Q: The target is the neurotrophic factor BDNF from Xiphophorus maculatus: HSDPSRRGELSVCDSISQWVTAVDKKTAIDMSGQTVTVMEKVPVPNGQLKQYFYETKCNPMGYTKDGCRGIDKRHYTSQCRTTQSYVRALTMDSKKKIGWRFIRIDTSCVCTLTIKRGR

The starting nanobody, numbered sequentially like the target, is: QVQLQESGGGLVQAGGSLRLSCTTSGFTYRFSQLSWFRQAPGEEREFVGAIFSGTSFLDYADSVKGRFTISRDNAKNTFYLQMNSLKTEDTAVYYCAKRPITYDGDVSDDDDYWGQGTQVTVSS

Predicted starting complex, target first:
Amino acid sequence: HSDPSRRGELSVCDSISQWVTAVDKKTAIDMSGQTVTVMEKVPVPNGQLKQYFYETKCNPMGYTKDGCRGIDKRHYTSQCRTTQSYVRALTMDSKKKIGWRFIRIDTSCVCTLTIKRGR
Amino acid sequence: QVQLQESGGGLVQAGGSLRLSCTTSGFTYRFSQLSWFRQAPGEEREFVGAIFSGTSFLDYADSVKGRFTISRDNAKNTFYLQMNSLKTEDTAVYYCAKRPITYDGDVSDDDDYWGQGTQVTVSS
Repeated sequence: HSDPSRRGELSVCDSISQWVTAVDKKTAIDMSGQTVTVMEKVPVPNGQLKQYFYETKCNPMGYTKDGCRGIDKRHYTSQCRTTQSYVRALTMDSKKKIGWRFIRIDTSCVCTLTIKRGR
Repeated sequence: QVQLQESGGGLVQAGGSLRLSCTTSGFTYRFSQLSWFRQAPGEEREFVGAIFSGTSFLDYADSVKGRFTISRDNAKNTFYLQMNSLKTEDTAVYYCAKRPITYDGDVSDDDDYWGQGTQVTVSS
């Protein structure tokens, strides 16, 4: 049986995750690149429910704010970058029309490498 | 066929109050937005406020916040616009609308429904 001591796994990028609502995320960008207002409540039979989104972004106060861990700096520069995905949300457009639209939310923090020239 | 009829418009002095009514009839969608718009001569139609049926959502244009209140009486199929502290710039034809919600940016096979409008004139 192996030693129960922890093996050292490090994230390449430090991230933070949180649940957000329309109070936190009052506006968002839709698939057309237009700003829409995020609705706080969604109607359901016999009531209404709050809209929630789970966002994950790069930690701006993390140890990887200036570069990814574990990168060969002789050959690469690196950056942790927040990426976005689309989710369906009840929103209101600039013409005050309410509807379901796909909006961008932060969903990950990934390492981007740039190959150094003249190696 | 969905029909909307506004009533309650008229002449009122600045600082006064007026209540508009919008009575709806005909086939309706389960969830829809009920809205008030207004249009002064030579101007584009301007959003005034809205409720979204089935939720507690209320929205008002900045120009009317604190002065106008939207409410509804489901038993009478009527919703209201209570206008207080009226100003001369509130003078316009007021329209009610019933607006089905859209899905996935679909232009929707269903059109918005509009009333004929009621004139509100605010004298100084």

Every structure and binding effect discussed here is computed rather than measured.

Does binding rise after R99E? The binder's Arg99, in CDR3, sits near another positive charge, target Lys97.

A: No, it is predicted to fall sharply, and no reliable pose emerges. An acid might seem a good match for lysine, so the contacts leave this loss unexplained. The start remains the parent sequence.

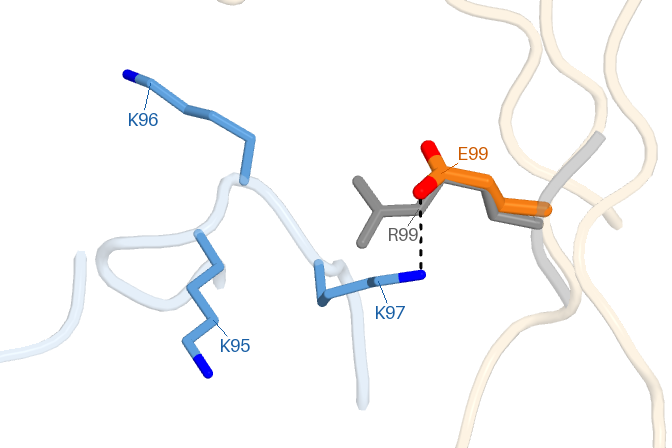
R99E, with the old side chain gray, the new one orange, and target Lys95, Lys96 and Lys97 blue. The close-ups each come from a single predicted structure, whose polar contacts are dashed; the text goes by what most predictions agree on, which may be fewer bonds.

Q: Ser56 in CDR2 hydrogen-bonds to target Gln48 through its backbone and side chain. Tighter or looser binding after S56E?

A: Neither, in the prediction. Glutamate keeps both bonds and rests against Gln48, which apparently adds little.

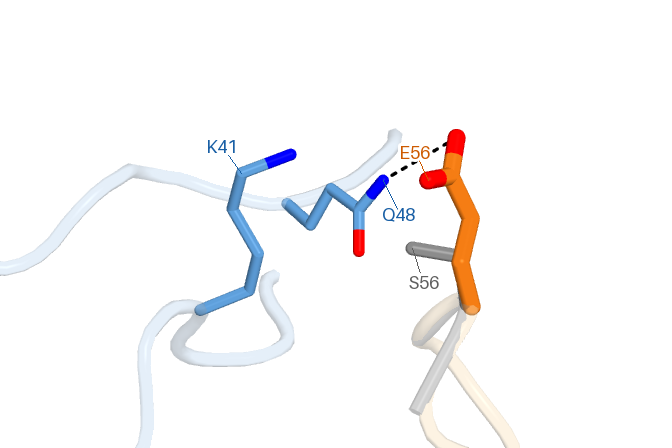
S56E with target Lys41 and Gln48.

Q: What is the expected effect of R99D, which puts a shorter acid in place of the arginine near target Lys97?

A: It is expected to diminish binding greatly, again without a dependable pose. Both acids fare badly, suggesting that negative charge is unwelcome here.

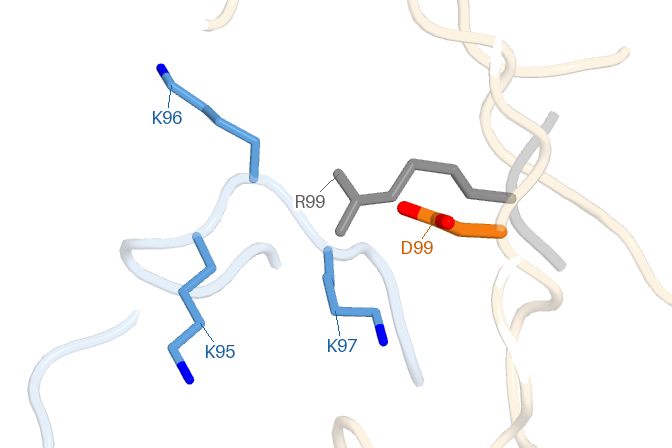
R99D with target Lys95, Lys96 and Lys97.

Q: Phe52 in CDR2 lies against target Pro43, Leu90 and Ile98. Does the F52I variant hold on more tightly?

A: Seemingly not; its modelled grip stays similar. Isoleucine reaches only Ile98, while CDR3 trades backbone bonds to target Lys97 and Trp100 for contacts with Arg88, Ile98 and Gly99. Gains and losses may cancel.

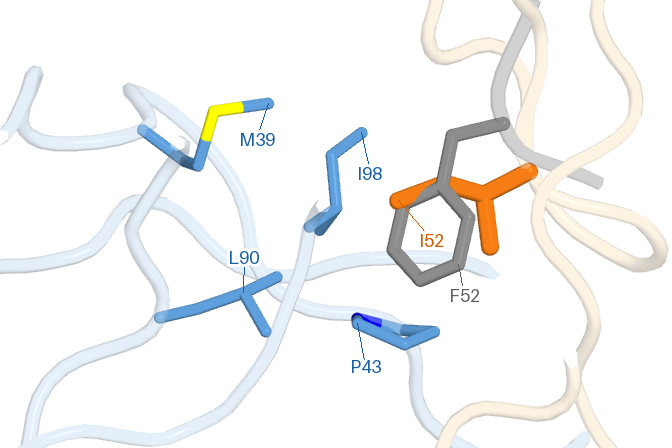
F52I with target Met39, Pro43, Leu90 and Ile98.

Q: Asp104 in CDR3 forms a salt bridge with target Arg88, bonds to the Trp100 backbone and touches Phe102. Does D104Y bind less or more avidly than the parent sequence?

A: About equally, as computed. Tyrosine only grazes Arg88, and CDR3 loses backbone bonds. Perhaps in compensation, binder Val107 meets target Gly99 and Arg101, and binder Asp109 pairs with target Lys97.

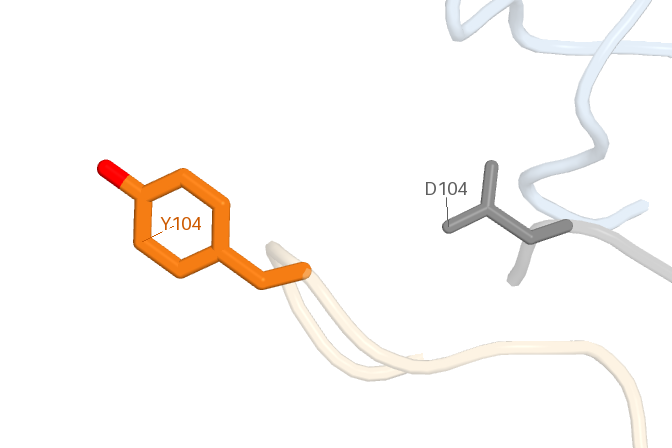
D104Y, with the old binder laid onto the new pose.

Q: Thr102 in CDR3 shares a backbone hydrogen bond with target Trp100. Would binding suffer with T102W?

A: Yes, predicted binding suffers, and the pose becomes uncertain. The bulky indole may be hard to accommodate in this loop.

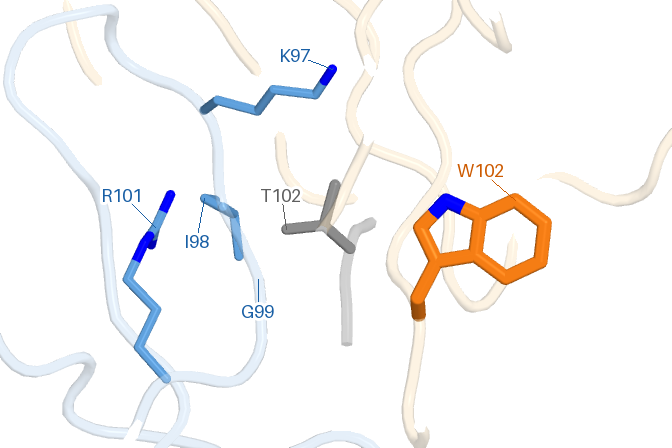
T102W with target Lys97, Ile98, Gly99 and Arg101.

Q: Phe57 in CDR2 nestles against target Met39, Met92 and Ile98. Does binding rise after F57W?

A: No, it stays flat in the model. Tryptophan covers the same hydrophobic residues, so its larger ring seems to offer nothing extra.

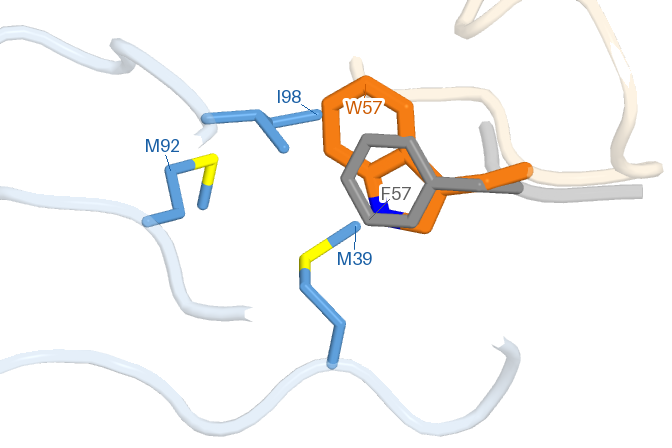
F57W with target Met39, Met92 and Ile98.

Q: Back at binder Thr102, with its backbone bond to target Trp100, is binding tighter or looser after T102E?

A: Neither, really, as predicted. Glutamate finds no lasting partner and CDR3 loses backbone bonds, but a new salt bridge from binder Asp109 to target Lys97 may offset that.

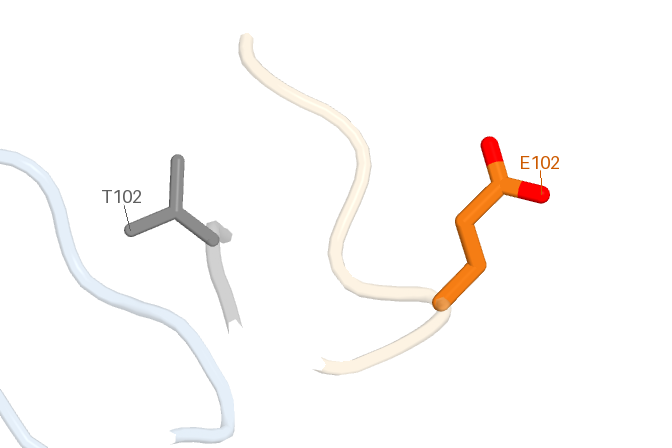
T102E, with the old binder superimposed on the new pose.

Q: What should be expected of R99S, which removes the binder's positive charge beside target Lys97?

A: Essentially no effect on binding is expected. Serine settles against Lys97. Arginine thus looks dispensable, so the acids' penalty probably comes from their own charge.

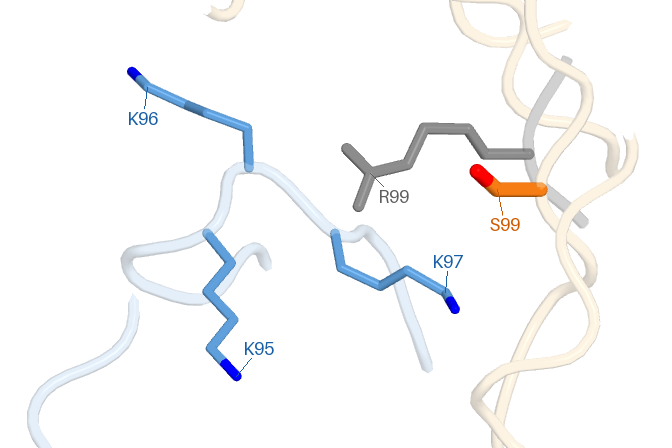
R99S with target Lys95, Lys96 and Lys97.

Q: Does S56D, replacing the serine bonded to target Gln48, hold on more tightly?

A: Seemingly yes, by the prediction, and it becomes the parent sequence. Aspartate keeps both Gln48 bonds and adds a salt bridge to target Lys41. Glutamate makes no such bridge, so the shorter side chain probably places the charge better.

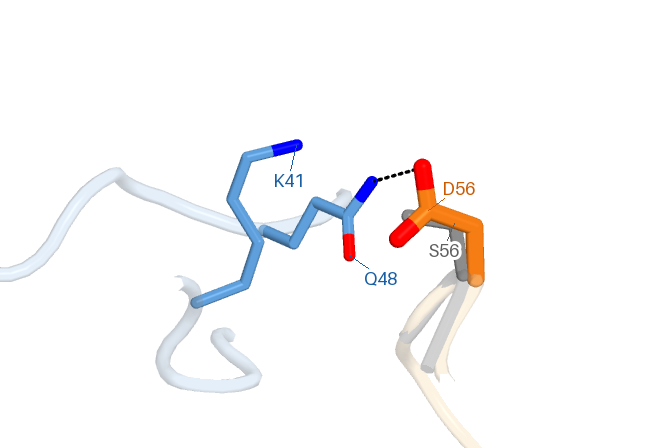
S56D with target Lys41 and Gln48.

Q: Gly54 in CDR2 just brushes target Pro43, Gly47 and Gln48. Does G54T bind less or more avidly than this new parent?

A: Less avidly, the model suggests, so glycine stays. Threonine makes only faint contacts, while binder Asp56 loses its bridge, and binder Phe52 and Ile101 lose contact with target Pro43 and Ile98, respectively. A branched side chain may distort the loop.

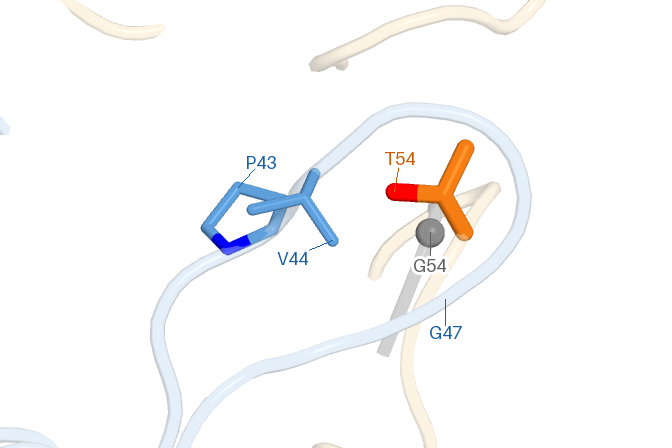
G54T with target Pro43, Val44 and Gly47.

Q: Would binding suffer if F52L replaced the ring that meets target Pro43, Leu90 and Ile98?

A: No, predicted binding actually improves, and the mutation is carried forward. Leucine holds Pro43 and Ile98, while binder Phe31 gains target Pro45, and binder Val107 gains target Gly99 and Arg101. Its shape may fit better than that of isoleucine, which loses Pro43, though that variant also lacks Asp56.

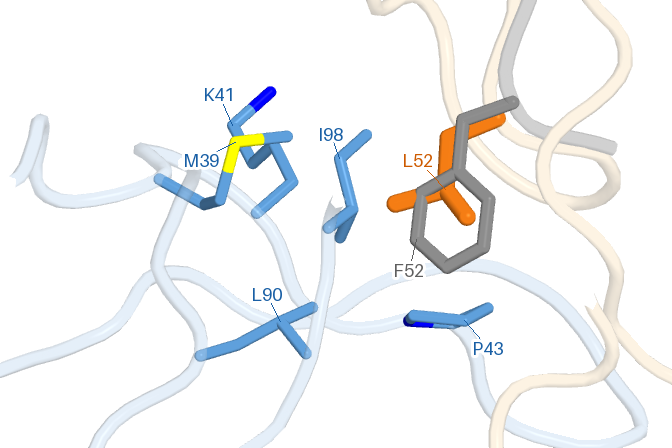
F52L with target Pro43, Leu90 and Ile98 among its neighbors.

Q: Binder Thr102 now only skims target Trp100. Does binding rise after T102N?

A: No, computed binding stays level. Asparagine lightly touches target Arg88 and Trp100, probably too little to matter.

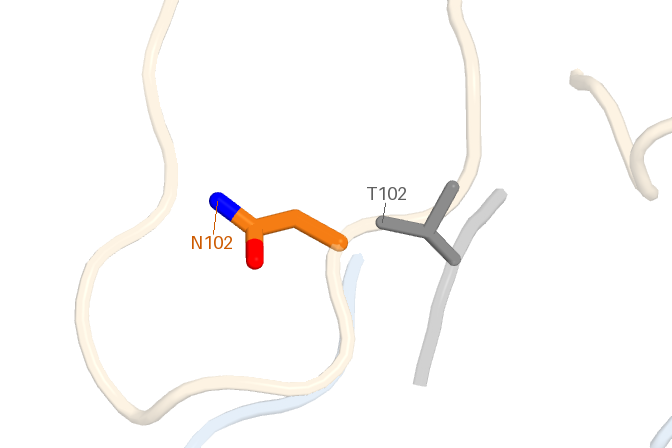
Close-up of T102N.

Q: Tighter or looser after F57I, which removes the ring lying on target Met39, Met92 and Ile98?

A: Looser, by the prediction. Isoleucine shifts to target Lys41, Val42 and Pro43, and binder Phe31 loses target Val44 and Pro45. Since tryptophan is tolerated, the methionine patch seems to need a large, flat side chain.

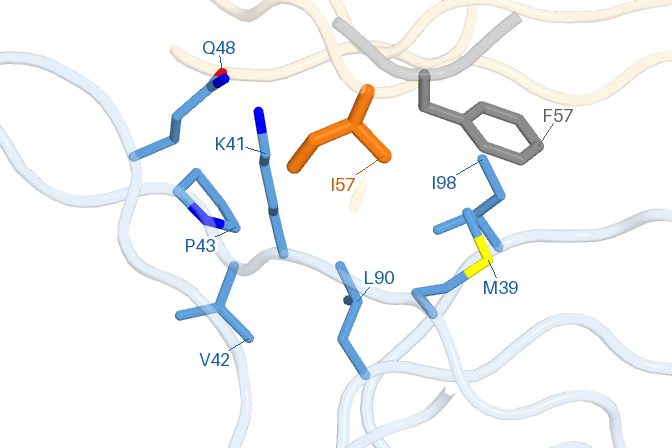
F57I with target residues including Met39, Lys41, Val42, Pro43 and Ile98.

Q: In this parent, Asp109 in CDR3 pairs with target Lys97. What is the expected effect of D109E?

A: No real change in binding is expected. Glutamate makes no stable contact, which suggests that this salt bridge contributes little.

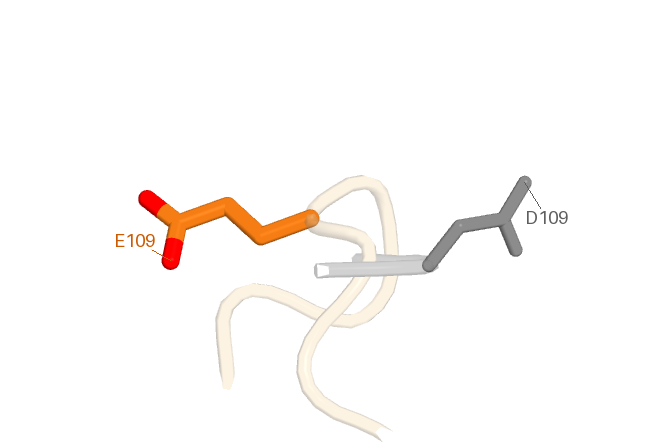
D109E, with the old binder overlaid on the new pose.

Q: Asp112 in CDR3 also bridges to target Lys97. Does the D112W variant hold on more tightly?

A: Seemingly not; its predicted grip is similar. Tryptophan leans on Lys97, binder Arg99 is no longer close to that charge, and binder Tyr103 meets target Arg88. Together these may make up for the lost bridge.

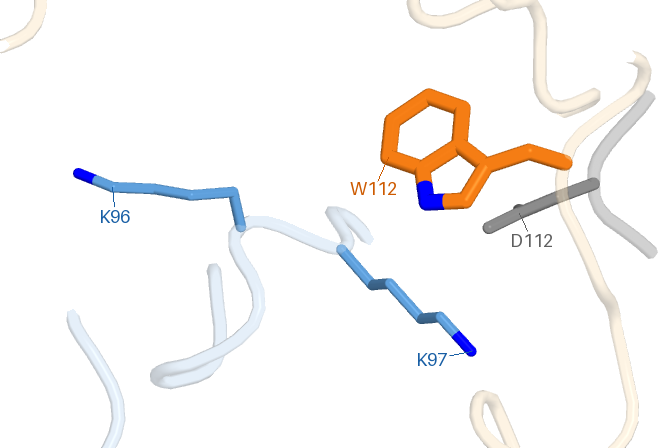
D112W with target Lys96 and Lys97.

Q: Ser32 in CDR1 has no persistent contact with the target. Does S32Y bind less or more avidly than the parent sequence?

A: More avidly, as modelled, and the mutation is kept. Tyrosine has no persistent contact either, but binder Tyr103 gains target Arg88, and binder Asp109 pairs with target Lys95. The benefit may be indirect, through the positioning of CDR3, though the contacts do not show how.

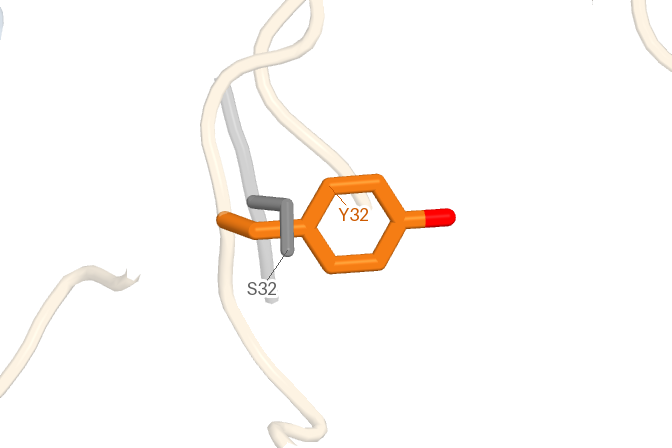
Close-up of S32Y.

Q: Asp106 in CDR3 also lacks a regular partner on the target. Would binding suffer with D106G?

A: No, it is predicted to hold steady. Glycine finds no partner either, so the side chain appears unimportant, and the parent sequence stands.

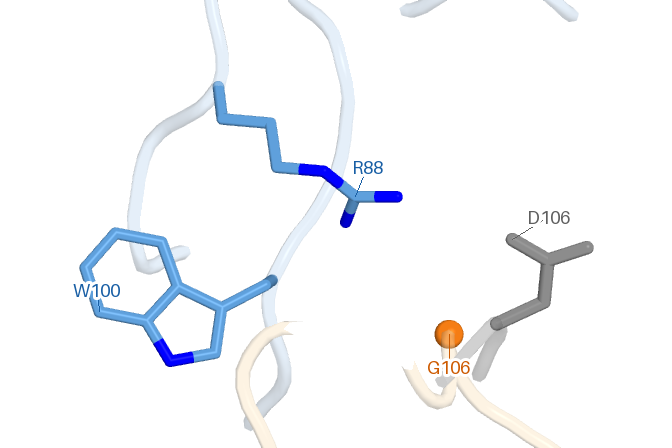
D106G with target Arg88 and Trp100.

Q: Which variant ranks highest overall?

A: S32Y+F52L+S56D, which is predicted to bind far better than the start and has a confidently modelled interface. Its sequence is: QVQLQESGGGLVQAGGSLRLSCTTSGFTYRFYQLSWFRQAPGEEREFVGAILSGTDFLDYADSVKGRFTISRDNAKNTFYLQMNSLKTEDTAVYYCAKRPITYDGDVSDDDDYWGQGTQVTVSS

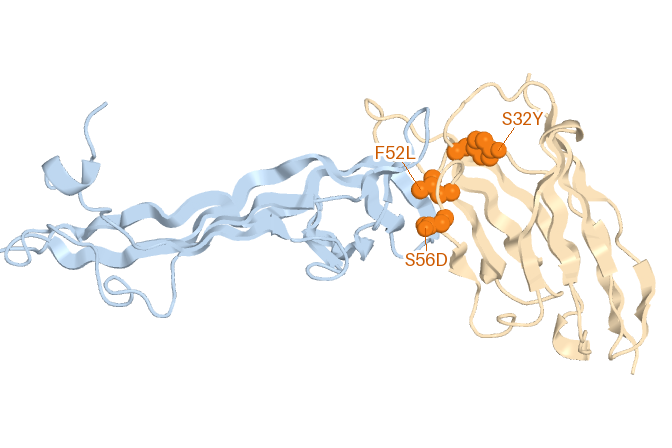
The final complex, with the target pale blue, the binder pale orange and the side chains of S32Y+F52L+S56D as orange spheres.

Q: What does this target want from a binder?

A: The predictions favor a well-fitted hydrophobic center with acids around it. On the binder, that means an aromatic ring at 57 for target Met39, Met92 and Ile98, leucine at 52 for target Pro43 and Ile98, and aspartate at 56 for target Lys41 and Gln48. Tyrosine at 32 seems to help indirectly.

Binder Phe31 covers target Pro43 to Pro45, and binder Gln33 bonds to the target backbone, though neither is varied here. The binder's Asp59, Asp109 and Asp112 meet target Lys96, Lys95 and Lys97, but the last two acids appear replaceable, as do several other CDR3 residues.

The predictions argue against an acid at binder position 99, despite the lysine nearby, and against tryptophan at 102, threonine for the glycine at 54, and isoleucine at 57.